Changing a nanobody's interface with a TF-B3 domain protein

The target was a TF-B3 domain-containing protein from Saliceae, the willow and poplar group, and the sequence used may be just one domain of it. Its site spanned several strands and nearby loops, with a mix of basic, acidic and aromatic side chains.

Target sequence: MEVFNKELKDTDIQFRFSFPSRSLRYLDFAGDFFVDLKVKDSSGKLRVIRCRKRDGDYDKPVLSKGWLQFVADYELRVGDMAVLLREDDHLLGSQFRIEAKRKIILFRKEVWGDVPRAN

Starting nanobody: QVQLAETGGGLVQPGGARTLSCAASESIPRNSVLGWYRQAPGKPRELVAEISGRGRTKYGDSLKGRFTISRDNAANTVNLQMNNLAPEDTALYYCNAEIEVRYGFTDYWGQGTQVTVSS

Here is the predicted structure of the unmutated complex.
């Protein structure tokens, strides 16, 4: 199932990923202010990316530890899309996967294509 | 600006025990995560232990049962009790604090304290 898809803004590339609040229902914080997501990227690399709740009503959740390294490894830029997926397995439990997409022209149409890992 | 200062390092015989302490220069918010990491020469920095403001702990895979992290929010300290030390525990040990700032979260690091277990 899709946890989020989000077109990246400048702040998502430079500082923090602003996590969609509606997508928090797919995460288990176990009563704390953060959860570490074990996430496989499209290259097969297993990553740990931390989702943090912020203090106060005006602050959205963020992806913090691990996010900027993912941005760097894929050389993501403004306008790219990040997609987080949760896949449930009866033996292994919930599995997370992260993908990056970029607008490309294919047969004179603008479509979302995969971003290959650059580093 | 939070500053972190580690103490308690030194030379230890195999099987010995040691307590590392880390003092913060100012109050640490309750939604912060405090921790200890270590880095042996030629190896990447790795998590030893971390503790949330609510007291929830996480340990590196091979360290459970020998190491105990504790946190005193009133004293702005985080401690690491290390028991049954072995030569493989020789490393530079760093205090870490992941703290909410205006635009997200940021990591603060101490200078590190050396623990050397004689072979």
């Amino acid at each position: 199932m899709e946890v989020f898809n989000k077109e990246l803004k400048d702040t998502d590339i430079q500082f923090r990923f602003s996590f969609p609040s509606r997508s928090l229902r797919y995460l288990d914080f176990a009563g704390d202010f953060f959860v570490d997501l074990k996430v496989k990227d499209s290259s097969g690399k297993l990553r740990v990316i931390r989702c943090r709740k912020r203090d106060g009503d005006y602050d959205k959740p963020v992806l913090s530890k691990g996010w900027l390294q993912f941005v760097a490894d894929y050389e993501l830029r403004v306008g790219d899309m990040a997609v987080l997926l949760r896949e449930d397995d009866h033996l292994l439990g919930s599995q997370f996967r992260i993908e990056a997409k970029r607008k490309i022209i294919l047969f004179r149409k603008e479509v979302w294509g995969d971003v290959p890992r650059a580093n | 600006q939070v500053q972190l200062a580690e103490t308690g390092g030194g030379l230890v015989q195999p099987g010995g025990a040691r307590t590392l302490s880390c003092a913060a220069s100012e109050s640490i918010p309750r939604n912060s995560v405090l921790g200890w990491y270590r880095q042996a020469p030629g190896k990447p920095r790795e998590l030893v232990a971390e503790i949330s403001g609510r007291g929830r702990t996480k340990y590196g895979d091979s360290l459970k049962g020998r190491f105990t992290i504790s946190r005193d929010n009133a004293a702005n300290t985080v401690n690491l009790q290390m028991n049954n030390l072995a030569p493989e525990d020789t490393a530079l040990y760093y205090c870490n604090a992941e703290i909410e700032v205006r635009y997200g979260f940021t990591d603060y690091w101490g200078q590190g304290t050396q623990v050397t277990v004689s072979s």

Numbering is sequential along each chain, with no antibody scheme applied. All the structures and binding calls here were predicted by computation, and none was measured. At each step, a script made changes to the running best, which began as the starting nanobody.

Step 1. R54N changed a CDR2 arginine that lay against target G31 and F33 and hydrogen-bonded to the G31 backbone. Looking at R54N, the predicted binding verdict was neutral, so the running best stayed. Asparagine kept the hydrogen bond but lost the packing, which suggests that the long side chain contributed little.

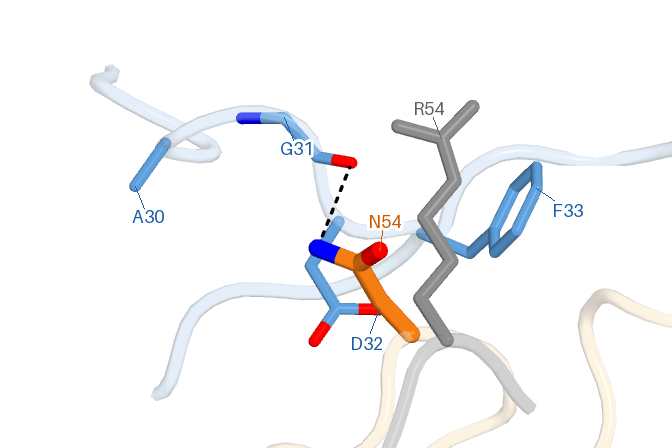
Binder change R54N near target G31, D32 and F33, with the old side chain gray, the new one orange and target residues blue. The close-ups each come from a single predicted structure, whose polar contacts are dashed; the text counts only contacts that most of the models share.

Step 2. R30S, E100L and Y103V came together. Binder R30 had rested on target F33, E100 had made a salt bridge to target R54 and a hydrogen bond to the D55 backbone, and Y103 had grazed target R16 and R54. Given these changes, the model expected diminished binding. It could not place the variant reliably. Lost packing or lost polar contacts could have been responsible, but no change was isolated.

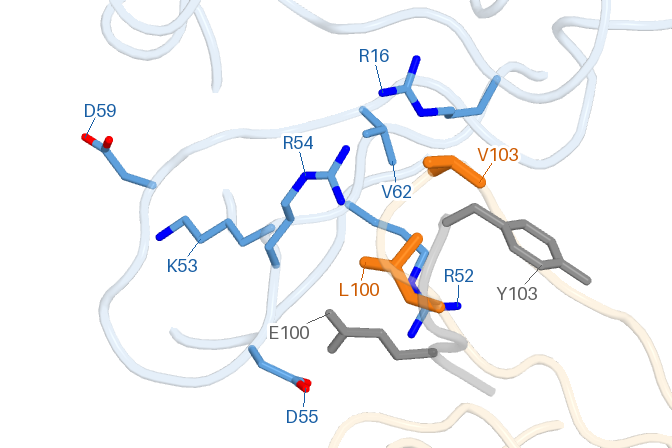
Binder changes E100L and Y103V with target R16, R54 and D55.

Step 3. Y103F and F105Y swapped two CDR3 aromatics. Binder Y103 was peripheral, while F105 lay against target R52, R54 and V62 and bonded through its backbone to R16. Against the running best, this variant was predicted to bind more weakly. No dependable pose emerged, though a hydroxyl added at 105 may have fitted poorly among those side chains.

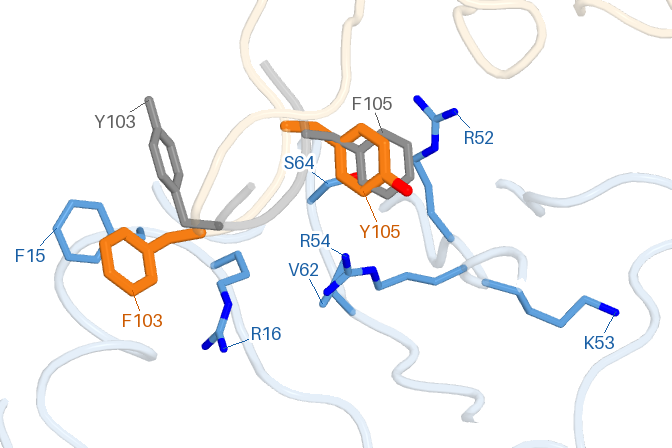
Binder changes Y103F and F105Y with target F15, R16, R52, R54 and V62.

Step 4. R56K and F105V replaced that same phenylalanine and a CDR2 arginine that paired with target D32 and hydrogen-bonded to the F29 and A30 backbone. Predicted binding under these changes was impaired, and the pose was uncertain. Valine covers less surface than a ring, and lysine has fewer hydrogen-bond donors than arginine, so either could have hurt.

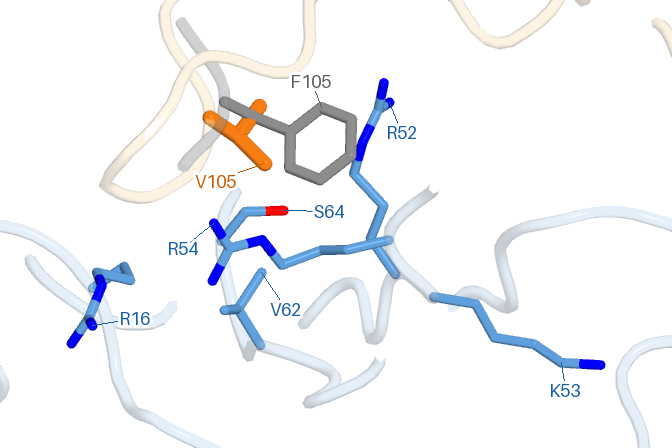
Binder change F105V with target R52, R54 and V62.

Step 5. N31Y and V33T altered CDR1, where N31 touched target F33 and made a backbone hydrogen bond to R52, and V33 sat against target F34. For this pair, the computed verdict was unfavorable. Y31 reached target D55 but lost the backbone bond, while T33 traded the F34 contact for a hydrogen bond to target R52. The new contacts were apparently poor compensation.

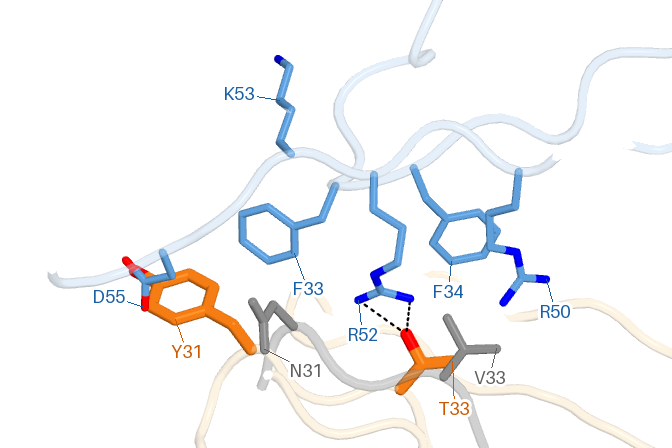
Binder changes N31Y and V33T with target F33, F34, R52 and D55.

Step 6. S32R replaced a CDR1 serine that only brushed target R52. Given S32R, the model expected diminished binding. There was no trustworthy pose to inspect, but a long, positive side chain beside a target arginine could bring both crowding and repulsion.

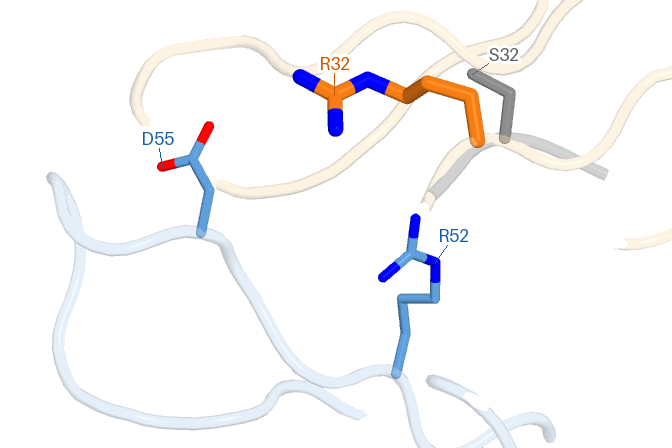
Binder change S32R with target R52 and D55.

Step 7. E98W changed a CDR3 glutamate that formed salt bridges with target R50 and R52, hydrogen-bonded to S64 and leaned on K65. Compared with the running best, the variant was predicted to bind far more weakly. It found no convincing placement, probably because a bulky, neutral ring had replaced the countercharge for a basic cluster.

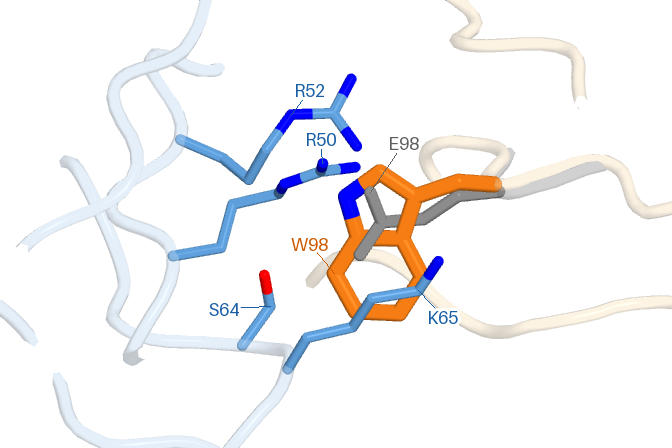
Binder change E98W, laid onto the earlier pose, with target R50, R52, S64 and K65.

Step 8. K58R and E98L changed that glutamate again, along with a CDR2 lysine paired with target D36. Modelled binding under these changes was severely impaired, with the pose unresolved. K58R may have contributed, but together with step 7 this pointed to a need for an acid at 98.

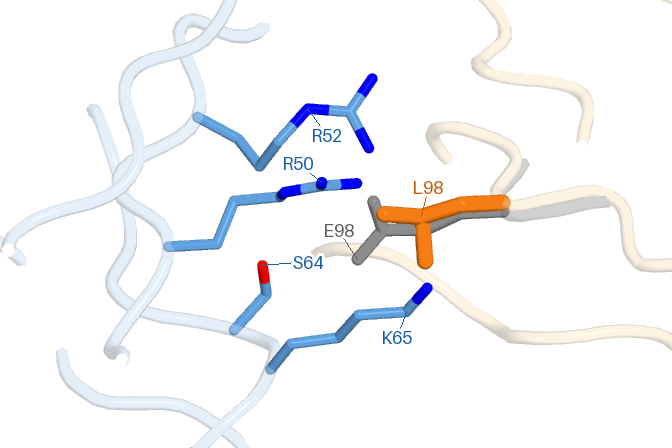
Binder change E98L, laid onto the earlier pose, with target R50, R52 and K65.

Step 9. E100Q removed the charge from the glutamate that paired with target R54 and bonded to the D55 backbone. Looking at E100Q, the predicted verdict was favorable, and it became the running best. Glutamine gave up the salt bridge, kept the hydrogen bond and lay against both target R54 and D55. A neutral amide may sit more comfortably than a carboxylate beside that aspartate.

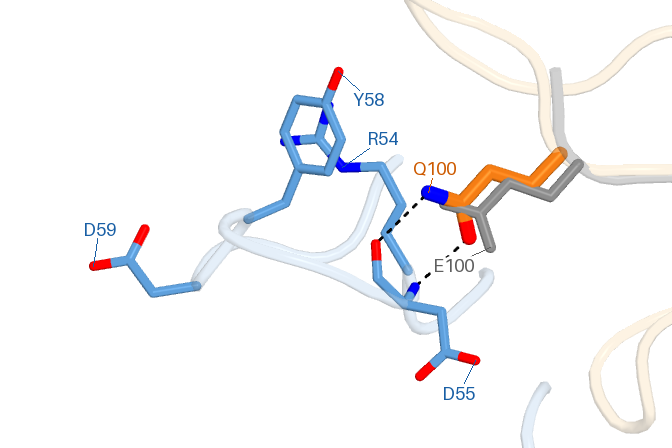
Binder change E100Q with target R54, D55, Y58 and D59.

Step 10. R54S and Y103I came next. Binder R54 now rested on target D32 and F33, and Y103 lay on target F15 with a backbone hydrogen bond to R16. Given this pair, the model expected essentially unaltered binding, and neither change was kept. S54 hydrogen-bonded to target D32, and I103 reproduced the tyrosine's contacts, so both positions appeared tolerant.

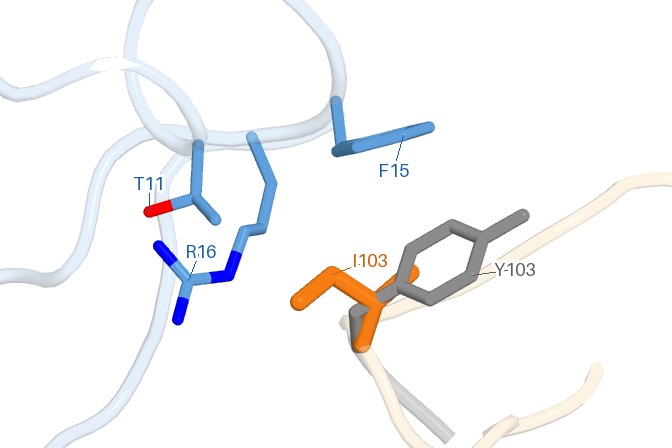
Binder change Y103I with target T11, F15 and R16.

Step 11. R54K, E98D and Y103R changed those same two positions and shortened the acid paired with target R50 and R52. Against the running best, the variant was predicted to bind more tightly, and all three changes were carried forward. K54 kept the arginine's contacts, and R103 stayed on target F15 without the R16 bond. D98 paired with target R52 and K65 and added a backbone hydrogen bond to R52, while binder N31 gained a bond to the target K53 backbone. The shorter acid may have seated the loops better, but its effect was not isolated.

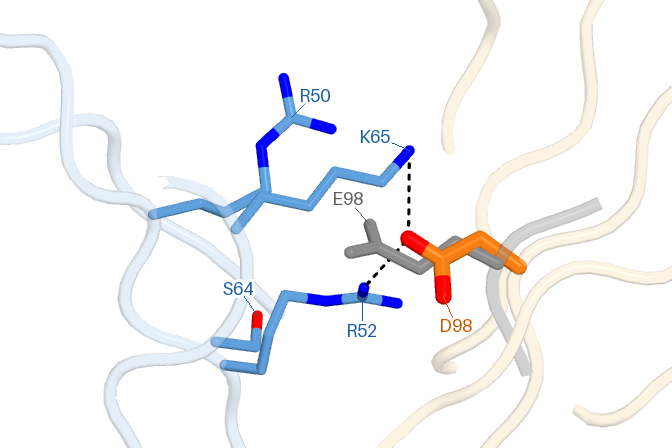
Binder change E98D with target R50, R52, S64 and K65.

Step 12. N31H and R102Y replaced the asparagine contacting target F33, R52 and K53, and an arginine whose backbone bonded to target Y58. Predicted binding under this pair was impaired. H31 reached target D55 but lost the K53 bond, and Y102 only skimmed target Y58. Either missing hydrogen bond could explain the decline.

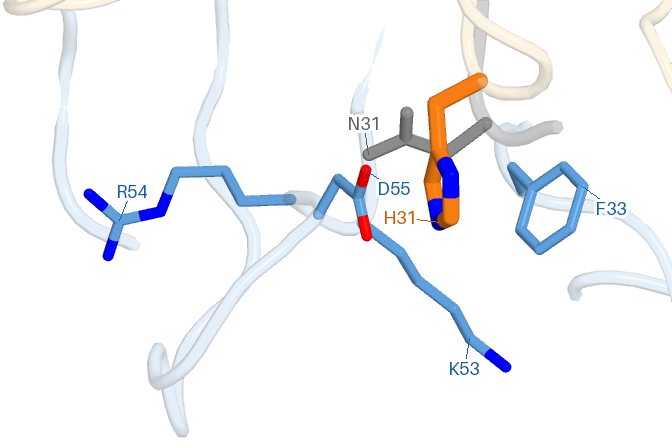
Binder change N31H with target F33, K53 and D55.

Step 13. Q100G and F105Q changed the glutamine lying along target R54 and D55 and the ring set against target R52, R54 and V62. For these changes, the computed verdict was strongly unfavorable. Both new residues made only glancing contact, the binder shifted, and CDR1 and CDR2 lost contacts too. The two original side chains probably helped hold the binder's orientation.

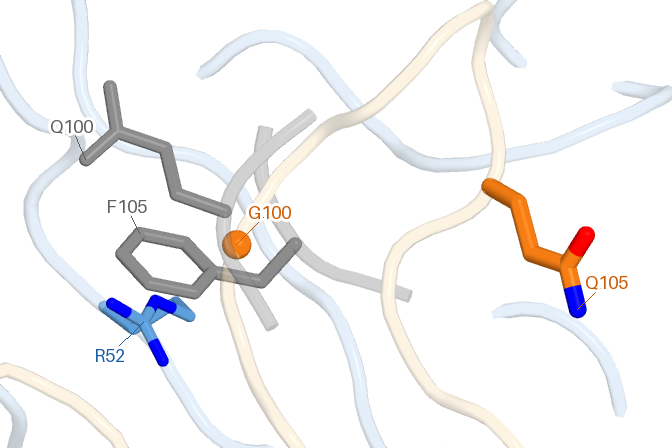
Binder changes Q100G and F105Q near target R52, with the old binder laid onto the new pose.

Step 14. S32T and V33I each added a carbon in CDR1, where S32 brushed target R52 and V33 touched target F34. Given this pair, the model expected improved binding, making it the running best. T32 remained marginal, while I33 reached across target F34, R50 and R52. Binder R56 also settled against F34, although binder K58 lost its salt bridge to target D36. Fuller nonpolar packing at 33 is the likeliest explanation, though the changes were not tested separately.

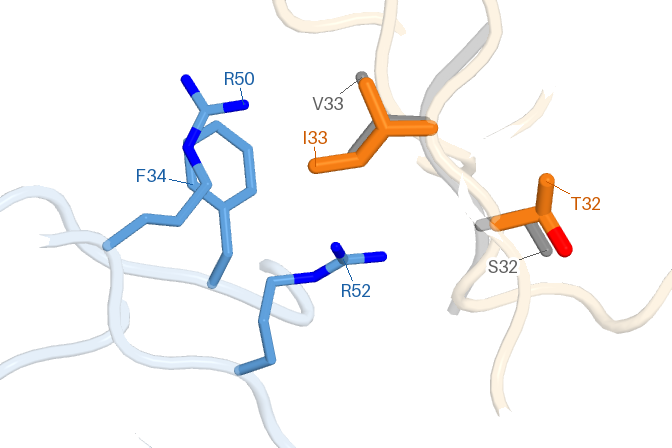
Binder changes S32T and V33I with target F34, R50 and R52.

Step 15. D98E and F105Q lengthened the acid paired with target R52 and K65 and replaced the ring on target R52, R54 and V62. Compared with the running best, the variant was predicted to bind far more weakly. E98 engaged target R50, R52, S64 and K65, but Q105 made no lasting contact, and binder Q100 let go of target D55. The extra polar contacts apparently could not make up for the missing ring.

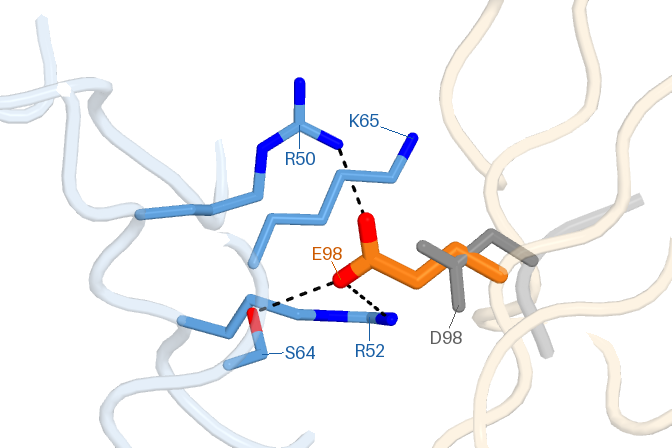
Binder change D98E with target R50, R52, S64 and K65.

Step 16. E50M and D107E changed binder acids that formed salt bridges with target R50 and K65, respectively. Modelled binding under this pair was severely impaired. M50 touched target F34 in place of pairing with R50. E107 still paired with target K65, but binder D98 switched from K65 to R50. Losing a countercharge, rearranging the charge network, or both may have been responsible.

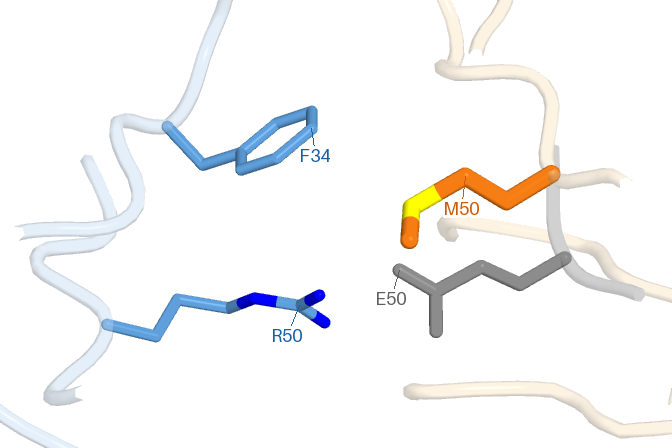
Binder change E50M with target F34 and R50.

Step 17. T32M lengthened the CDR1 residue that just reached target R52. Looking at T32M, the predicted verdict was unfavorable. Methionine was equally marginal, and binder R30 and K58 even gained salt bridges to target D55 and D36, so the contacts did not explain the result. Taken with S32R, it suggested that this loop position suits small residues.

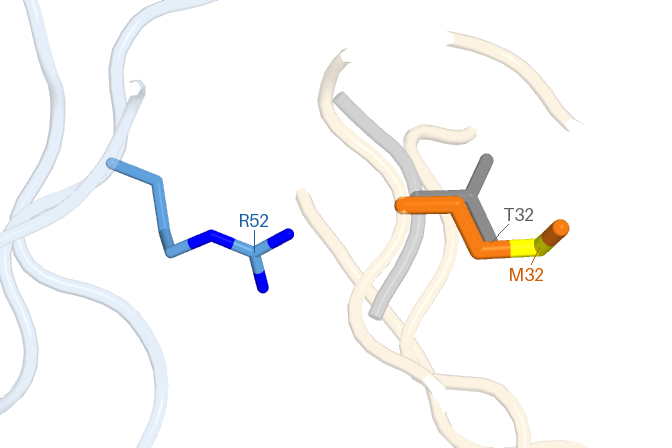
Binder change T32M with target R52.

Step 18. N31Y, R56N and F105Q involved all three CDRs. Binder N31 had contacted target F33, R52 and K53, R56 had held target D32 and F34, and F105 had covered target R52, R54 and V62. Given these changes, the model expected greatly diminished binding. The binder moved, Y31 reached target D55 and G56 but lost the K53 bond, N56 touched target D32 without a salt bridge, and Q105 found no stable partner. The losses probably added up.

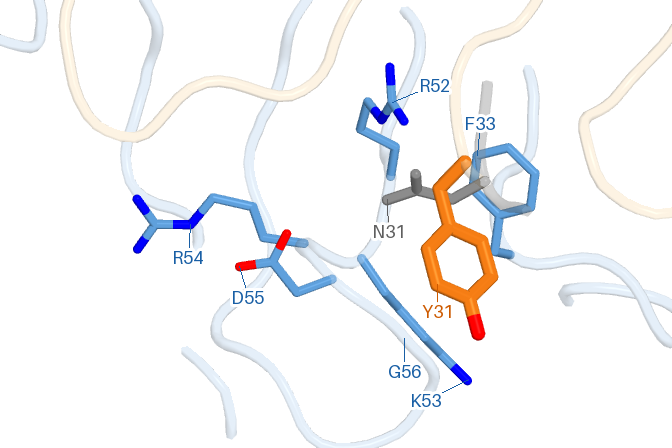
Binder change N31Y with target F33, R52, K53, D55 and G56.

The overall best came from step 14 and carried S32T, V33I, R54K, E98D, E100Q and Y103R. It was predicted to bind far better than the starting nanobody, with moderate confidence in the modelled interface.

Final nanobody: QVQLAETGGGLVQPGGARTLSCAASESIPRNTILGWYRQAPGKPRELVAEISGKGRTKYGDSLKGRFTISRDNAANTVNLQMNNLAPEDTALYYCNADIQVRRGFTDYWGQGTQVTVSS

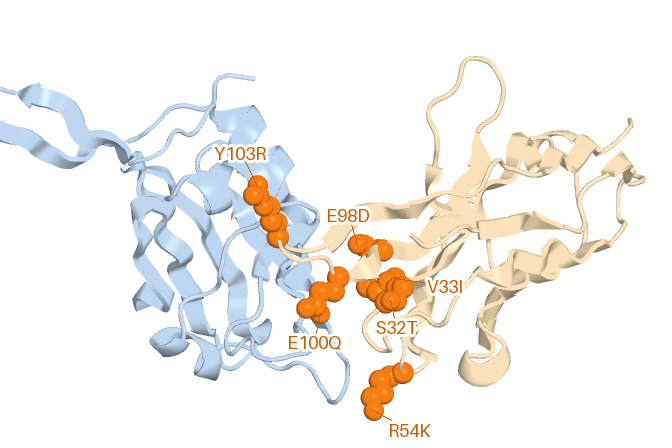
The final complex, with the target pale blue, the binder pale orange and side chains that differ from the start as orange spheres.

For this target, the predictions favored acids at binder positions 50, 98 and 107, facing target R50, R52 and K65. The evidence was clearest at 98, where the best design had aspartate. At binder 100, beside target D55, neutral glutamine did better than glutamate. The predictions also favored phenylalanine at 105 against target R52, R54 and V62, isoleucine at 33 against target F34, asparagine at 31 by the target K53 backbone, and arginine at 56 by target D32. Those four preferences were inferred from combined changes. Binder positions 54 and 103 accepted varied side chains.

The changes to avoid, on these predictions, were hydrophobic residues at binder 98 and long side chains at 32. Variants that replaced the phenylalanine at 105, put a ring at 31 or removed the acid at 50 also fared worse, though always alongside other changes.